# Antibody substitutions against a Haliscomenobacter Rieske protein

The target is a Rieske (2Fe-2S) iron-sulfur domain protein from Haliscomenobacter.

Target sequence: MRQRYYFSTLDEIVEGQFTIRELGNRSVGATLLHGKPIVVLNFCPHAGAPICSGKITPKQILEASHELTLDPEHPVLRCPWHGWEFSLENGRTVFESRLRLAYLEFEINESSIFVWV

Starting antibody Fv, numbered sequentially along each chain: VH: QVQLQQSGPRLVRPSQTLSLTCAISGDSIGSEVQALSWIRQSPSRGLEWLGRTWVGGVSGNDYAVSVKSRITVNPDTSRNQFTLQLNSVTPEDTALYYCARMVGIKDDGEKTEKFYWGQGTLVTVSS VL: QSALTQPASVSGSPGQSITISCTGTSGDDDDEFLVNWYQQHPDKAPKVLLYEDSKRPSGVSSRFSGSKSGNTASLTISGLQAEDQADYHCSSLASNPYIVFGGGTKLTVL

Predicted complex (target, then binder):
């Protein structure tokens, strides 16, 4: 049975890093994706590491010229343990896999974020 | 070579606290992101993961629901060891207890896990 | 919240191939977790045989292979040898508890 928890104010959420809170028995992270909040379980689906302690970076694209380019429109979250990378847009790995981040439902009420866990 | 050496009592009375120590040699537990875990094994339940603590620039604890109210796993980086405390034991906690160290290595996109297990400690909970 | 089911025992003759299954309870979610396999000889700690469904650590024979289809992972041992007689365990992530083991499979080499 899911419960609604106060997470933080919207002002505490910054792009490029996660704000992490313990809600009930679960660790939860929130950040901004193109100015809009997203909320995920702080749990890497690969091996259960605290994924929200990982880095958010632009997606890397290897060109045919062997040059590495960055795509800031598509940020990825890299697990701090084994380096698995997940798209912040859909939570899927950047390569072929069915592993995905667990997104949580949330609501914003008077500049406060509430999360359903 | 990395080795995990377990120590602690082999007999614990019901209602007491079971305390085990796992000492690591050959590497520092604070050097890389790793999970320091306790697993137990009994004939009736097989292998049962109890919990872990994270060290190496990441922190946190994860505990199995079945023991969450009674368990504590603590790292001690200064002594290069970690401990299990399991409160209020009953005869159903009789088991072979293992510590384990799981190190993630991620260089140049390589995804490798290294797994280390202690020798096991048979703990009997009995009057 | 999946449990992992393994057959209690399997047997085979030297030189044969055998397969051990590890089946999770599927839910409505499309979430998938990777499966690890462990070999355990009598009176010894388990050791990792395969991780991430099919990857072998250094020093593990290529006679051990893994696959996964749907909610069932499989460990295959080809060219069965007497020293393969052991218990085999699978494990996977779960949301609670975080790590779940299967019940174990006793392999007997005839």
């Amino acid at each position: 049975m899911r419960q609604r928890y106060y997470f933080s104010t919207l002002d505490e959420i910054v792009e490029g890093q996660f704000t992490i809170r313990e809600l009930g028995n679960r660790s939860v992270g929130a950040t901004l994706l193109h100015g809009k909040p997203i909320v995920v379980l702080n749990f890497c689906p690969h091996a259960g590491a605290p994924i929200c302690s990982g880095k958010i970076t632009p997606k890397q694209i290897l060109e045919a010229s062997h040059e590495l380019t960055l795509d800031p429109e598509h940020p990825v979250l890299r697990c701090p343990w084994h380096g698995w990378e997940f798209s912040l847009e859909n939570g899927r790995t950047v390569f072929e896999s069915r592993l995905r981040l667990a997104y949580l439902e949330f609501e914003i009420n008077e500049s406060s974020i509430f999360v359903w866990v | 070579q990395v080795q995990l050496q377990q120590s602690g009592p082999r007999l614990v009375r019901p209602s007491q606290t079971l305390s085990l120590t796992c000492a690591i040699s050959g590497d520092s537990i604070g050097s890389e992101v790793q999970a320091l875990s306790w697993i137990r094994q009994s004939p009736s339940r097989g292998l049962e993961w109890l919990g872990r603590t994270w060290v190496g620039g990441v922190s946190g604890n994860d505990y199995a629901v079945s023991v969450k109210s009674r368990i504590t796993v603590n790292p001690d980086t200064s002594r290069n060891q970690f401990t299990l405390q399991l409160n209020s034991v009953t005869p159903e906690d009789t088991a072979l207890y293992y510590c384990a160290r799981m190190v993630g290595i991620k260089d140049d996109g390589e995804k490798t896990e290294k797994f280390y297990w202690g020798q096991g400690t048979l703990v009997t909970v009995s009057s | 919240q999946s449990a992992l089911t393994q057959p209690a025992s399997v047997s085979g003759s030297p030189g044969q191939s055998i397969t051990i299954s590890c089946t999770g309870t599927s839910g409505d979610d499309d979430d998938e977790f990777l499966v690890n396999w462990y070999q355990q000889h009598p009176d010894k700690a388990p050791k990792v045989l395969l991780y991430e469904d099919s990857k072998r650590p250094s020093g593990v024979s290529s006679r051990f292979s893994g696959s996964k289809s749907g909610n069932t992972a499989s460990l295959t041992i080809s060219g069965l040898q007497a020293e393969d007689q052991a218990d085999y365990h699978c494990s996977s992530l779960a949301s609670n508890p975080y790590i779940v083991f299967g019940g174990g499979t006793k392999l007997t080499v005839l």

All structures and binding outcomes here are computed predictions, not measurements.

## 1. What does heavy-chain Val58Ala do?

Predicted affinity decreases. In the starting design, this CDR-H2 valine rests against target Pro50 and Pro80. Alanine may be too short to cover those nonpolar rings, though the mutant cannot be placed reliably on the target.

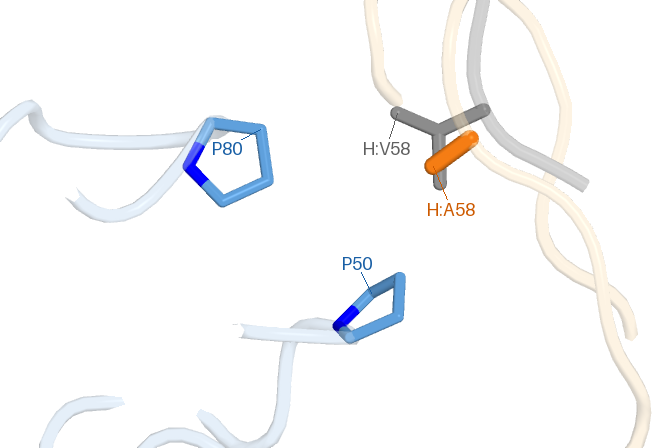
Heavy-chain Val58Ala with target Pro50 and Pro80, showing the old side chain in gray, the new one in orange and target residues in blue. These views use one predicted model apiece and draw its polar contacts as dashes; some don't hold up in repeat predictions, and the text doesn't count them.

## 2. How does heavy-chain Arg52Leu fare?

It ranks far lower than the start. Arg52, in CDR-H2, hydrogen-bonds to the backbone of target Ala47 and Gly48. The mutant's pose is uncertain, but a leucine side chain cannot donate these bonds, which probably explains the loss.

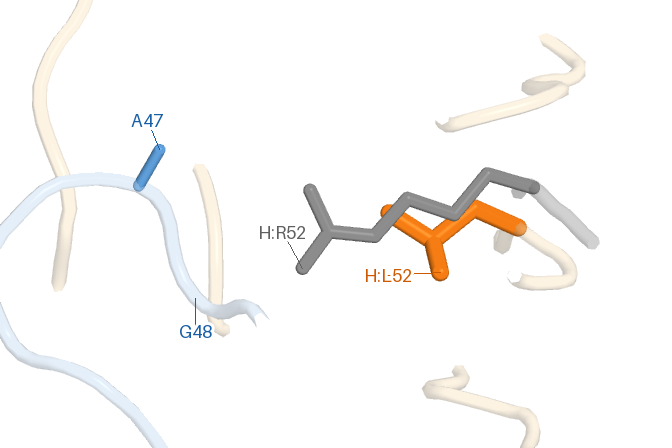
Heavy-chain Arg52Leu with target Ala47 and Gly48.

## 3. What follows from light-chain Asn96Gly?

Predicted affinity increases greatly, and this mutant becomes the working design. The CDR-L3 asparagine has no lasting target contact, while glycine just grazes target Arg26 and Phe43. Light-chain Leu93 meanwhile loses its contact with that phenylalanine. These contacts hardly explain the gain; glycine may let the loop adopt a more suitable shape.

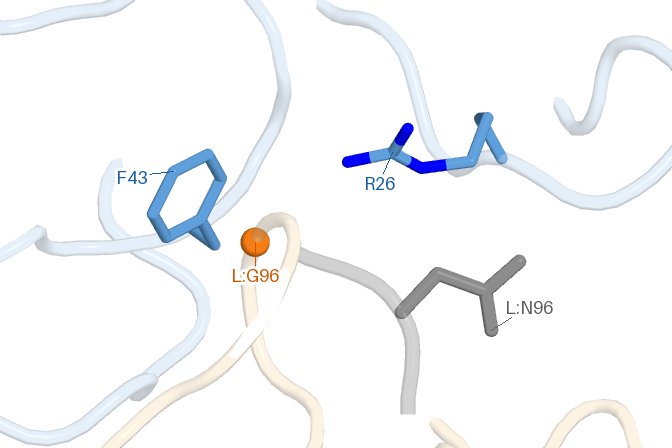
Light-chain Asn96Gly with target Arg26 and Phe43, the earlier binder overlaid on the new pose.

## 4. What is the effect of light-chain Pro97Phe?

It is predicted to be very harmful. In the working design, this CDR-L3 proline lies against target Phe43, whereas the mutant has no dependable pose. Phenylalanine adds bulk and removes proline's backbone constraint, and either could disturb the loop.

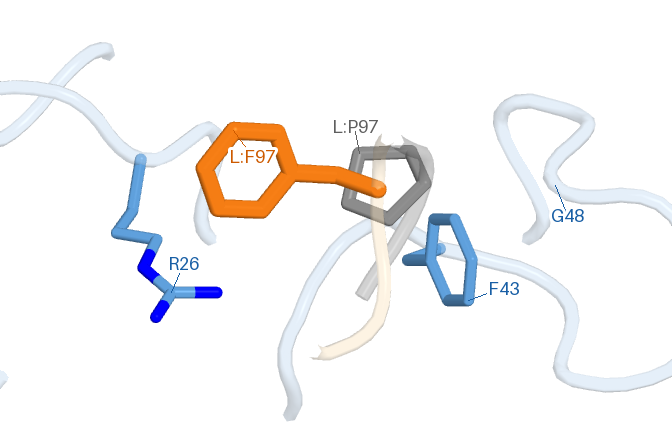
Light-chain Pro97Phe with target Arg26, Phe43 and Gly48.

## 5. How does heavy-chain Glu113Asn compare?

It underperforms in silico. The CDR-H3 glutamate both hydrogen-bonds to and packs against target His82. Asparagine keeps only the bond, and a new one from light-chain Ser95 to target Arg26 does not compensate. Glutamate's longer reach or negative charge may suit the histidine better.

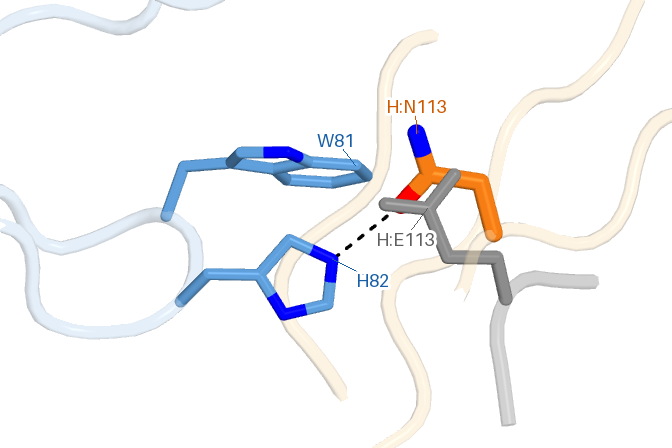
Heavy-chain Glu113Asn with target Trp81 and His82.

## 6. What happens with heavy-chain Gly104Leu + light-chain Leu34Phe + light-chain Glu52Asp?

The combination is predicted to stabilize the complex, and all three substitutions join the working design. In CDR-H3, Leu104 packs against target Trp81 and His82, which glycine only brushes. In CDR-L1, Phe34 keeps leucine's contact with target His46 and also reaches Trp84 and Leu99. In CDR-L2, the shorter Asp52 preserves the hydrogen bond and packing with target His46.

Elsewhere, heavy-chain Arg52 gains a bond to the target Ala47 backbone, and light-chain Glu32 stops packing against target Arg98. Fuller coverage of the target's rings plausibly helps, but no single substitution can take the credit.

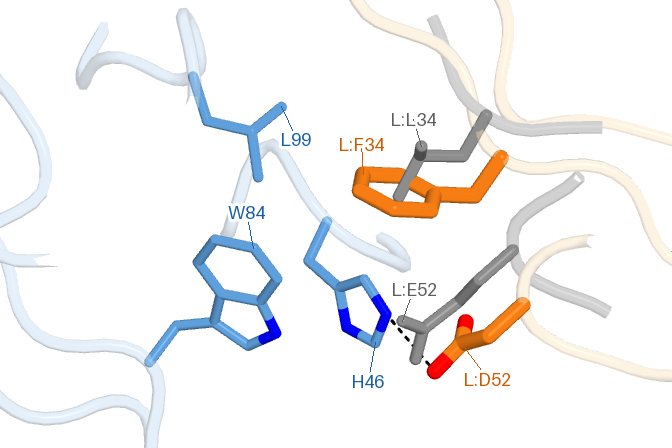
Light-chain Leu34Phe + Glu52Asp with target His46, Trp84 and Leu99.

## 7. Where does light-chain Gly96Thr rank?

It ranks far lower than the working design. Like glycine, threonine only skims target Arg26 and Phe43. Heavy-chain Arg52 even gains contacts with target Gly48, as does light-chain Leu93 with target Phe43, so contacts do not explain the drop. A branched side chain may resist a loop shape that glycine allows.

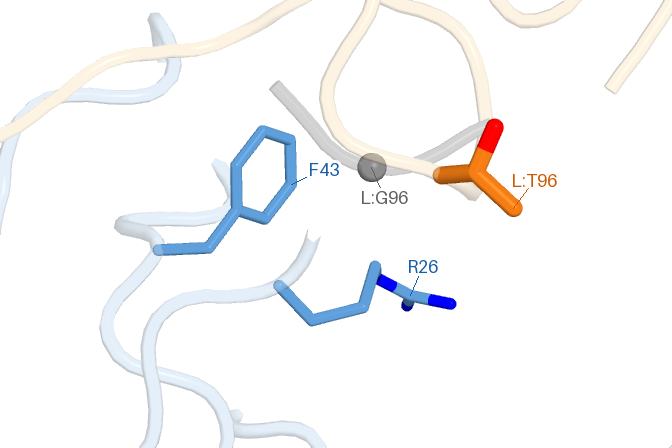
Light-chain Gly96Thr with target Arg26 and Phe43.

## 8. What comes of heavy-chain Val33Pro + heavy-chain Lys106Glu + light-chain Asp52Glu?

Predicted affinity decreases sharply. Pro33 in CDR-H1 still meets target Trp81, position 106 in CDR-H3 still lacks a stable contact, and light-chain Glu52 engages target His46 as aspartate does.

The differences lie elsewhere. Heavy-chain Arg52 loses its bond to target Ala47 and heavy-chain Val58 leaves target Ser53, while light-chain Tyr98 gains a bond to the target Asn25 backbone. Proline's rigidity or the charge reversal could shift the loops, but the causes cannot be separated.

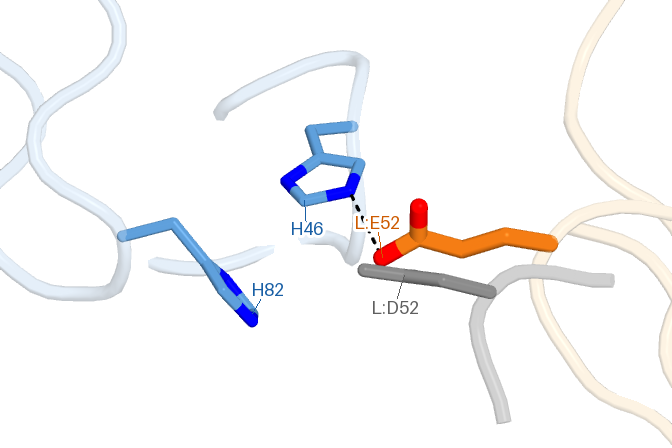
Light-chain Asp52Glu with target His46 and His82.

## 9. What does light-chain Leu93Asn change?

It is predicted to destabilize the complex strongly. The CDR-L3 leucine lies along target Pro45, His46, Ala47 and Gly48. Asparagine hydrogen-bonds to the His46 backbone but packs only against Ala47. Heavy-chain Arg52 also loses its bond to target Ala47, and light-chain Phe34 leaves target Trp84. The polar bond seems a poor exchange for broad nonpolar contact.

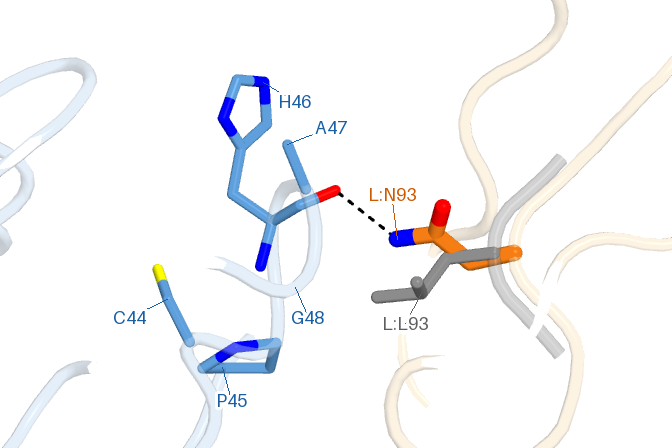
Light-chain Leu93Asn with the target loop from Cys44 to Gly48.

## 10. How does heavy-chain Ser59Lys + heavy-chain Glu113Tyr + light-chain Gly96Glu perform?

It underperforms badly in silico. Where Ser59 in CDR-H2 grazes target Pro50, lysine reaches target Ile20 and makes backbone hydrogen bonds with Asn42 and Ser53. Tyr113 trades the bond to target His82 for one to the Trp81 backbone and packs against both residues. Glu96 retains only a faint contact with target Arg26.

Heavy-chain Trp54 and Leu104 lose target Gly48 and His82, respectively, while heavy-chain Arg52 and light-chain Leu93 gain contacts. Losing glycine and glutamate may outweigh the additions, since replacing either alone also ranks lower.

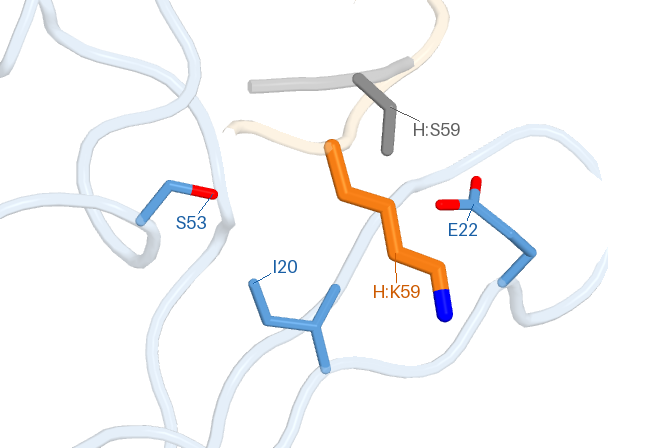
Heavy-chain Ser59Lys with target Ile20, Glu22 and Ser53.

## 11. What about light-chain Leu93Tyr?

It is predicted to be highly harmful. Of leucine's contacts from target Pro45 to Gly48, tyrosine keeps only Ala47. Its larger, flat ring probably fits this loop less closely than a branched aliphatic side chain.

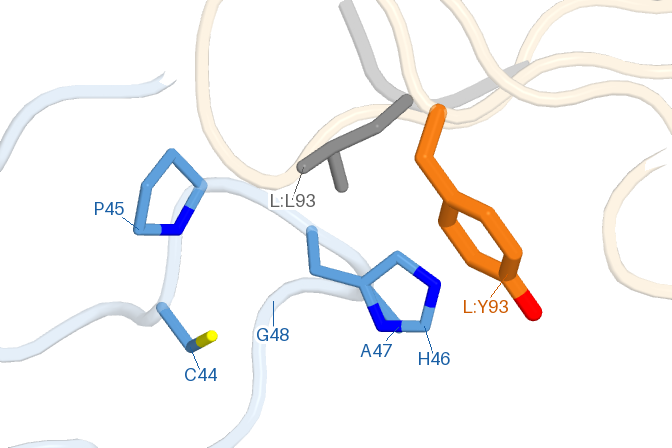
Light-chain Leu93Tyr with the target loop from Cys44 to Gly48.

## 12. How does light-chain Asp29Ile fare?

Predicted affinity decreases steeply. Asp29, in CDR-L1, makes a backbone hydrogen bond with target Arg98, and the mutant's placement is unresolved. Aspartate may support the loop's shape or complement the arginine's positive charge in a way isoleucine cannot.

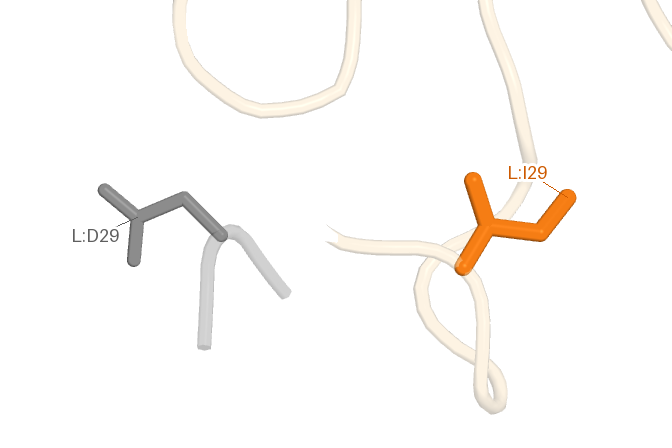
Light-chain Asp29Ile overlaid on the earlier design's pose, with no target residue near enough to draw.

## 13. What results from heavy-chain Val58Ala + light-chain Asp30Asn + light-chain Leu93Gly?

The mutant ranks far lower and has no trustworthy pose. In the working design, Val58 covers target Pro50, Ser53 and Pro80, Asp30 in CDR-L1 brushes target Arg98, and Leu93 spans target Pro45 to Gly48. Trimming both nonpolar side chains is a likely cost, although each substitution's share is unknown.

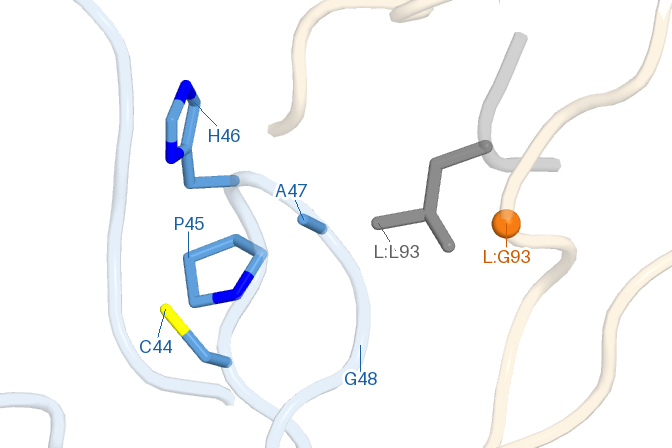
Light-chain Leu93Gly with the target loop from Cys44 to Gly48.

## 14. What does heavy-chain Trp54Phe + light-chain Leu93Tyr + light-chain Gly96Asn do?

It is predicted to destabilize the complex greatly. In CDR-H2, Phe54 keeps tryptophan's contacts with target Ala49, Pro50 and Trp81 but misses Gly48. Tyr93 again holds only target Ala47, and Asn96 loses glycine's light contacts. Heavy-chain Val58 leaves target Ser53, though heavy-chain Arg52 and light-chain Glu32 gain contacts. Both light-chain replacements are disfavored in single comparisons, so the effect of phenylalanine itself remains unclear.

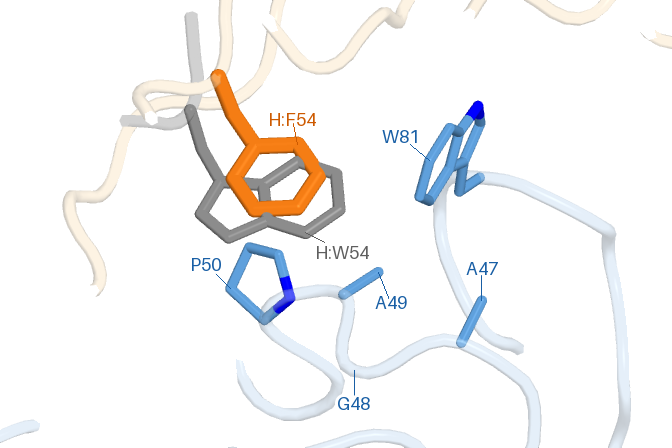
Heavy-chain Trp54Phe with target Ala47 to Pro50 and Trp81.

## 15. What is the effect of heavy-chain Phe115His?

It is predicted to be helpful and enters the working design. Neither residue at this CDR-H3 position touches the target consistently, so contacts offer no explanation. An indirect effect on the loop or on chain pairing is possible.

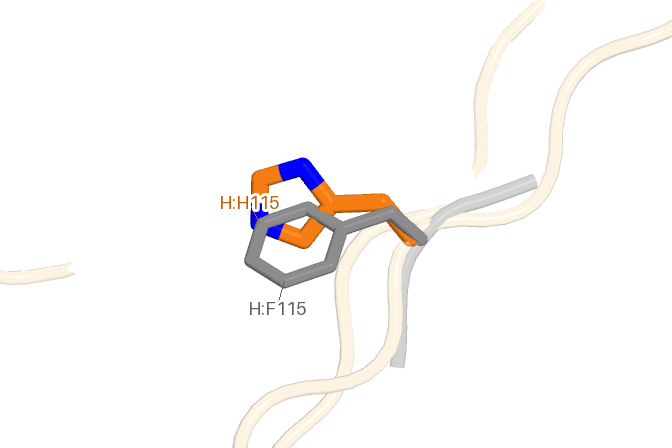
Heavy-chain Phe115His, with no target residue near enough to draw.

## 16. How does heavy-chain Val33Trp compare?

It underperforms by a wide margin in silico. Tryptophan keeps valine's contacts with target Pro80 and Trp81 and adds Ser53. However, heavy-chain Arg52, Trp54 and Val58 lose their contacts with target Ala47, Gly48 and Ser53, respectively. The bulky ring may displace neighboring CDR-H2.

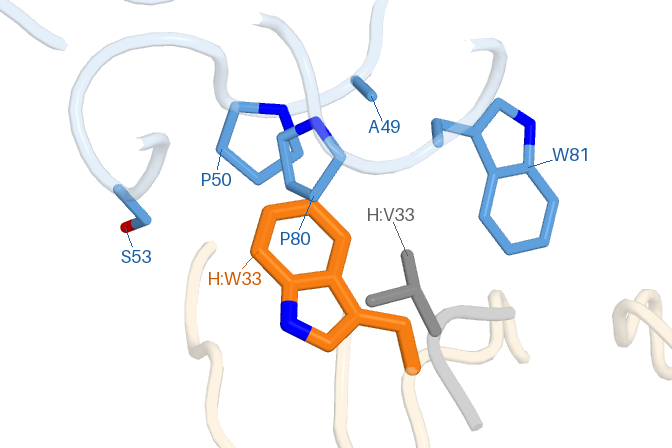
Heavy-chain Val33Trp with target Ala49, Pro50, Ser53, Pro80 and Trp81.

## The resulting design

Mutant 15 is the best overall and ranks far higher than the start, with a confidently predicted interface. It carries heavy-chain Gly104Leu + Phe115His and light-chain Leu34Phe + Glu52Asp + Asn96Gly.

Its sequence: VH: QVQLQQSGPRLVRPSQTLSLTCAISGDSIGSEVQALSWIRQSPSRGLEWLGRTWVGGVSGNDYAVSVKSRITVNPDTSRNQFTLQLNSVTPEDTALYYCARMVLIKDDGEKTEKHYWGQGTLVTVSS VL: QSALTQPASVSGSPGQSITISCTGTSGDDDDEFFVNWYQQHPDKAPKVLLYDDSKRPSGVSSRFSGSKSGNTASLTISGLQAEDQADYHCSSLASGPYIVFGGGTKLTVL

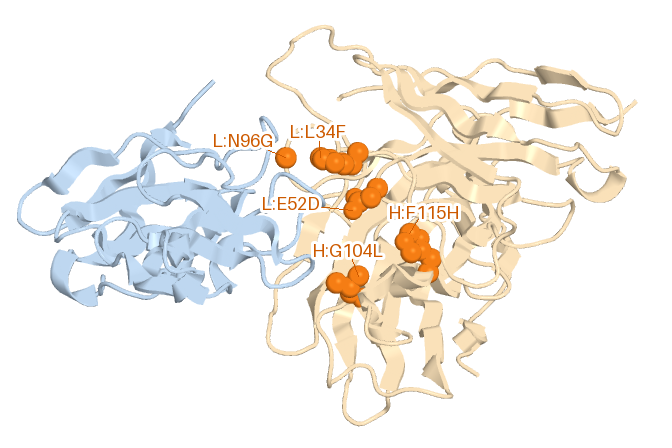
The whole final complex, with the target in pale blue, the binder in pale orange and side chains that differ from the start as orange spheres.

## What this target wants from a binder

The predictions favor nonpolar cover over the target's loop residues Pro50, Pro80 and Trp81, supplied by heavy-chain Val33, Trp54, Val58, Met102 and Leu104. Along target Pro45 to Gly48, they prefer leucine at light-chain 93 to asparagine or tyrosine. Light-chain Phe34 covers target His46, Trp84 and Leu99, though its benefit appears only as part of a combination.

The favored polar partners are heavy-chain Arg52 for the target Ala47 backbone, and acidic residues near the target's histidines and arginine: light-chain Asp52 at His46, heavy-chain Glu113 at His82, and light-chain Asp29 and Glu32 around Arg98. Light-chain Gly96 and Pro97 and heavy-chain His115 are also preferred, perhaps for loop shape.

The predictions argue against shrinking heavy-chain Val58, placing large rings at heavy-chain 33 or light-chain 93 and 97, adding a side chain at light-chain 96, and making heavy-chain Arg52 or light-chain Asp29 nonpolar.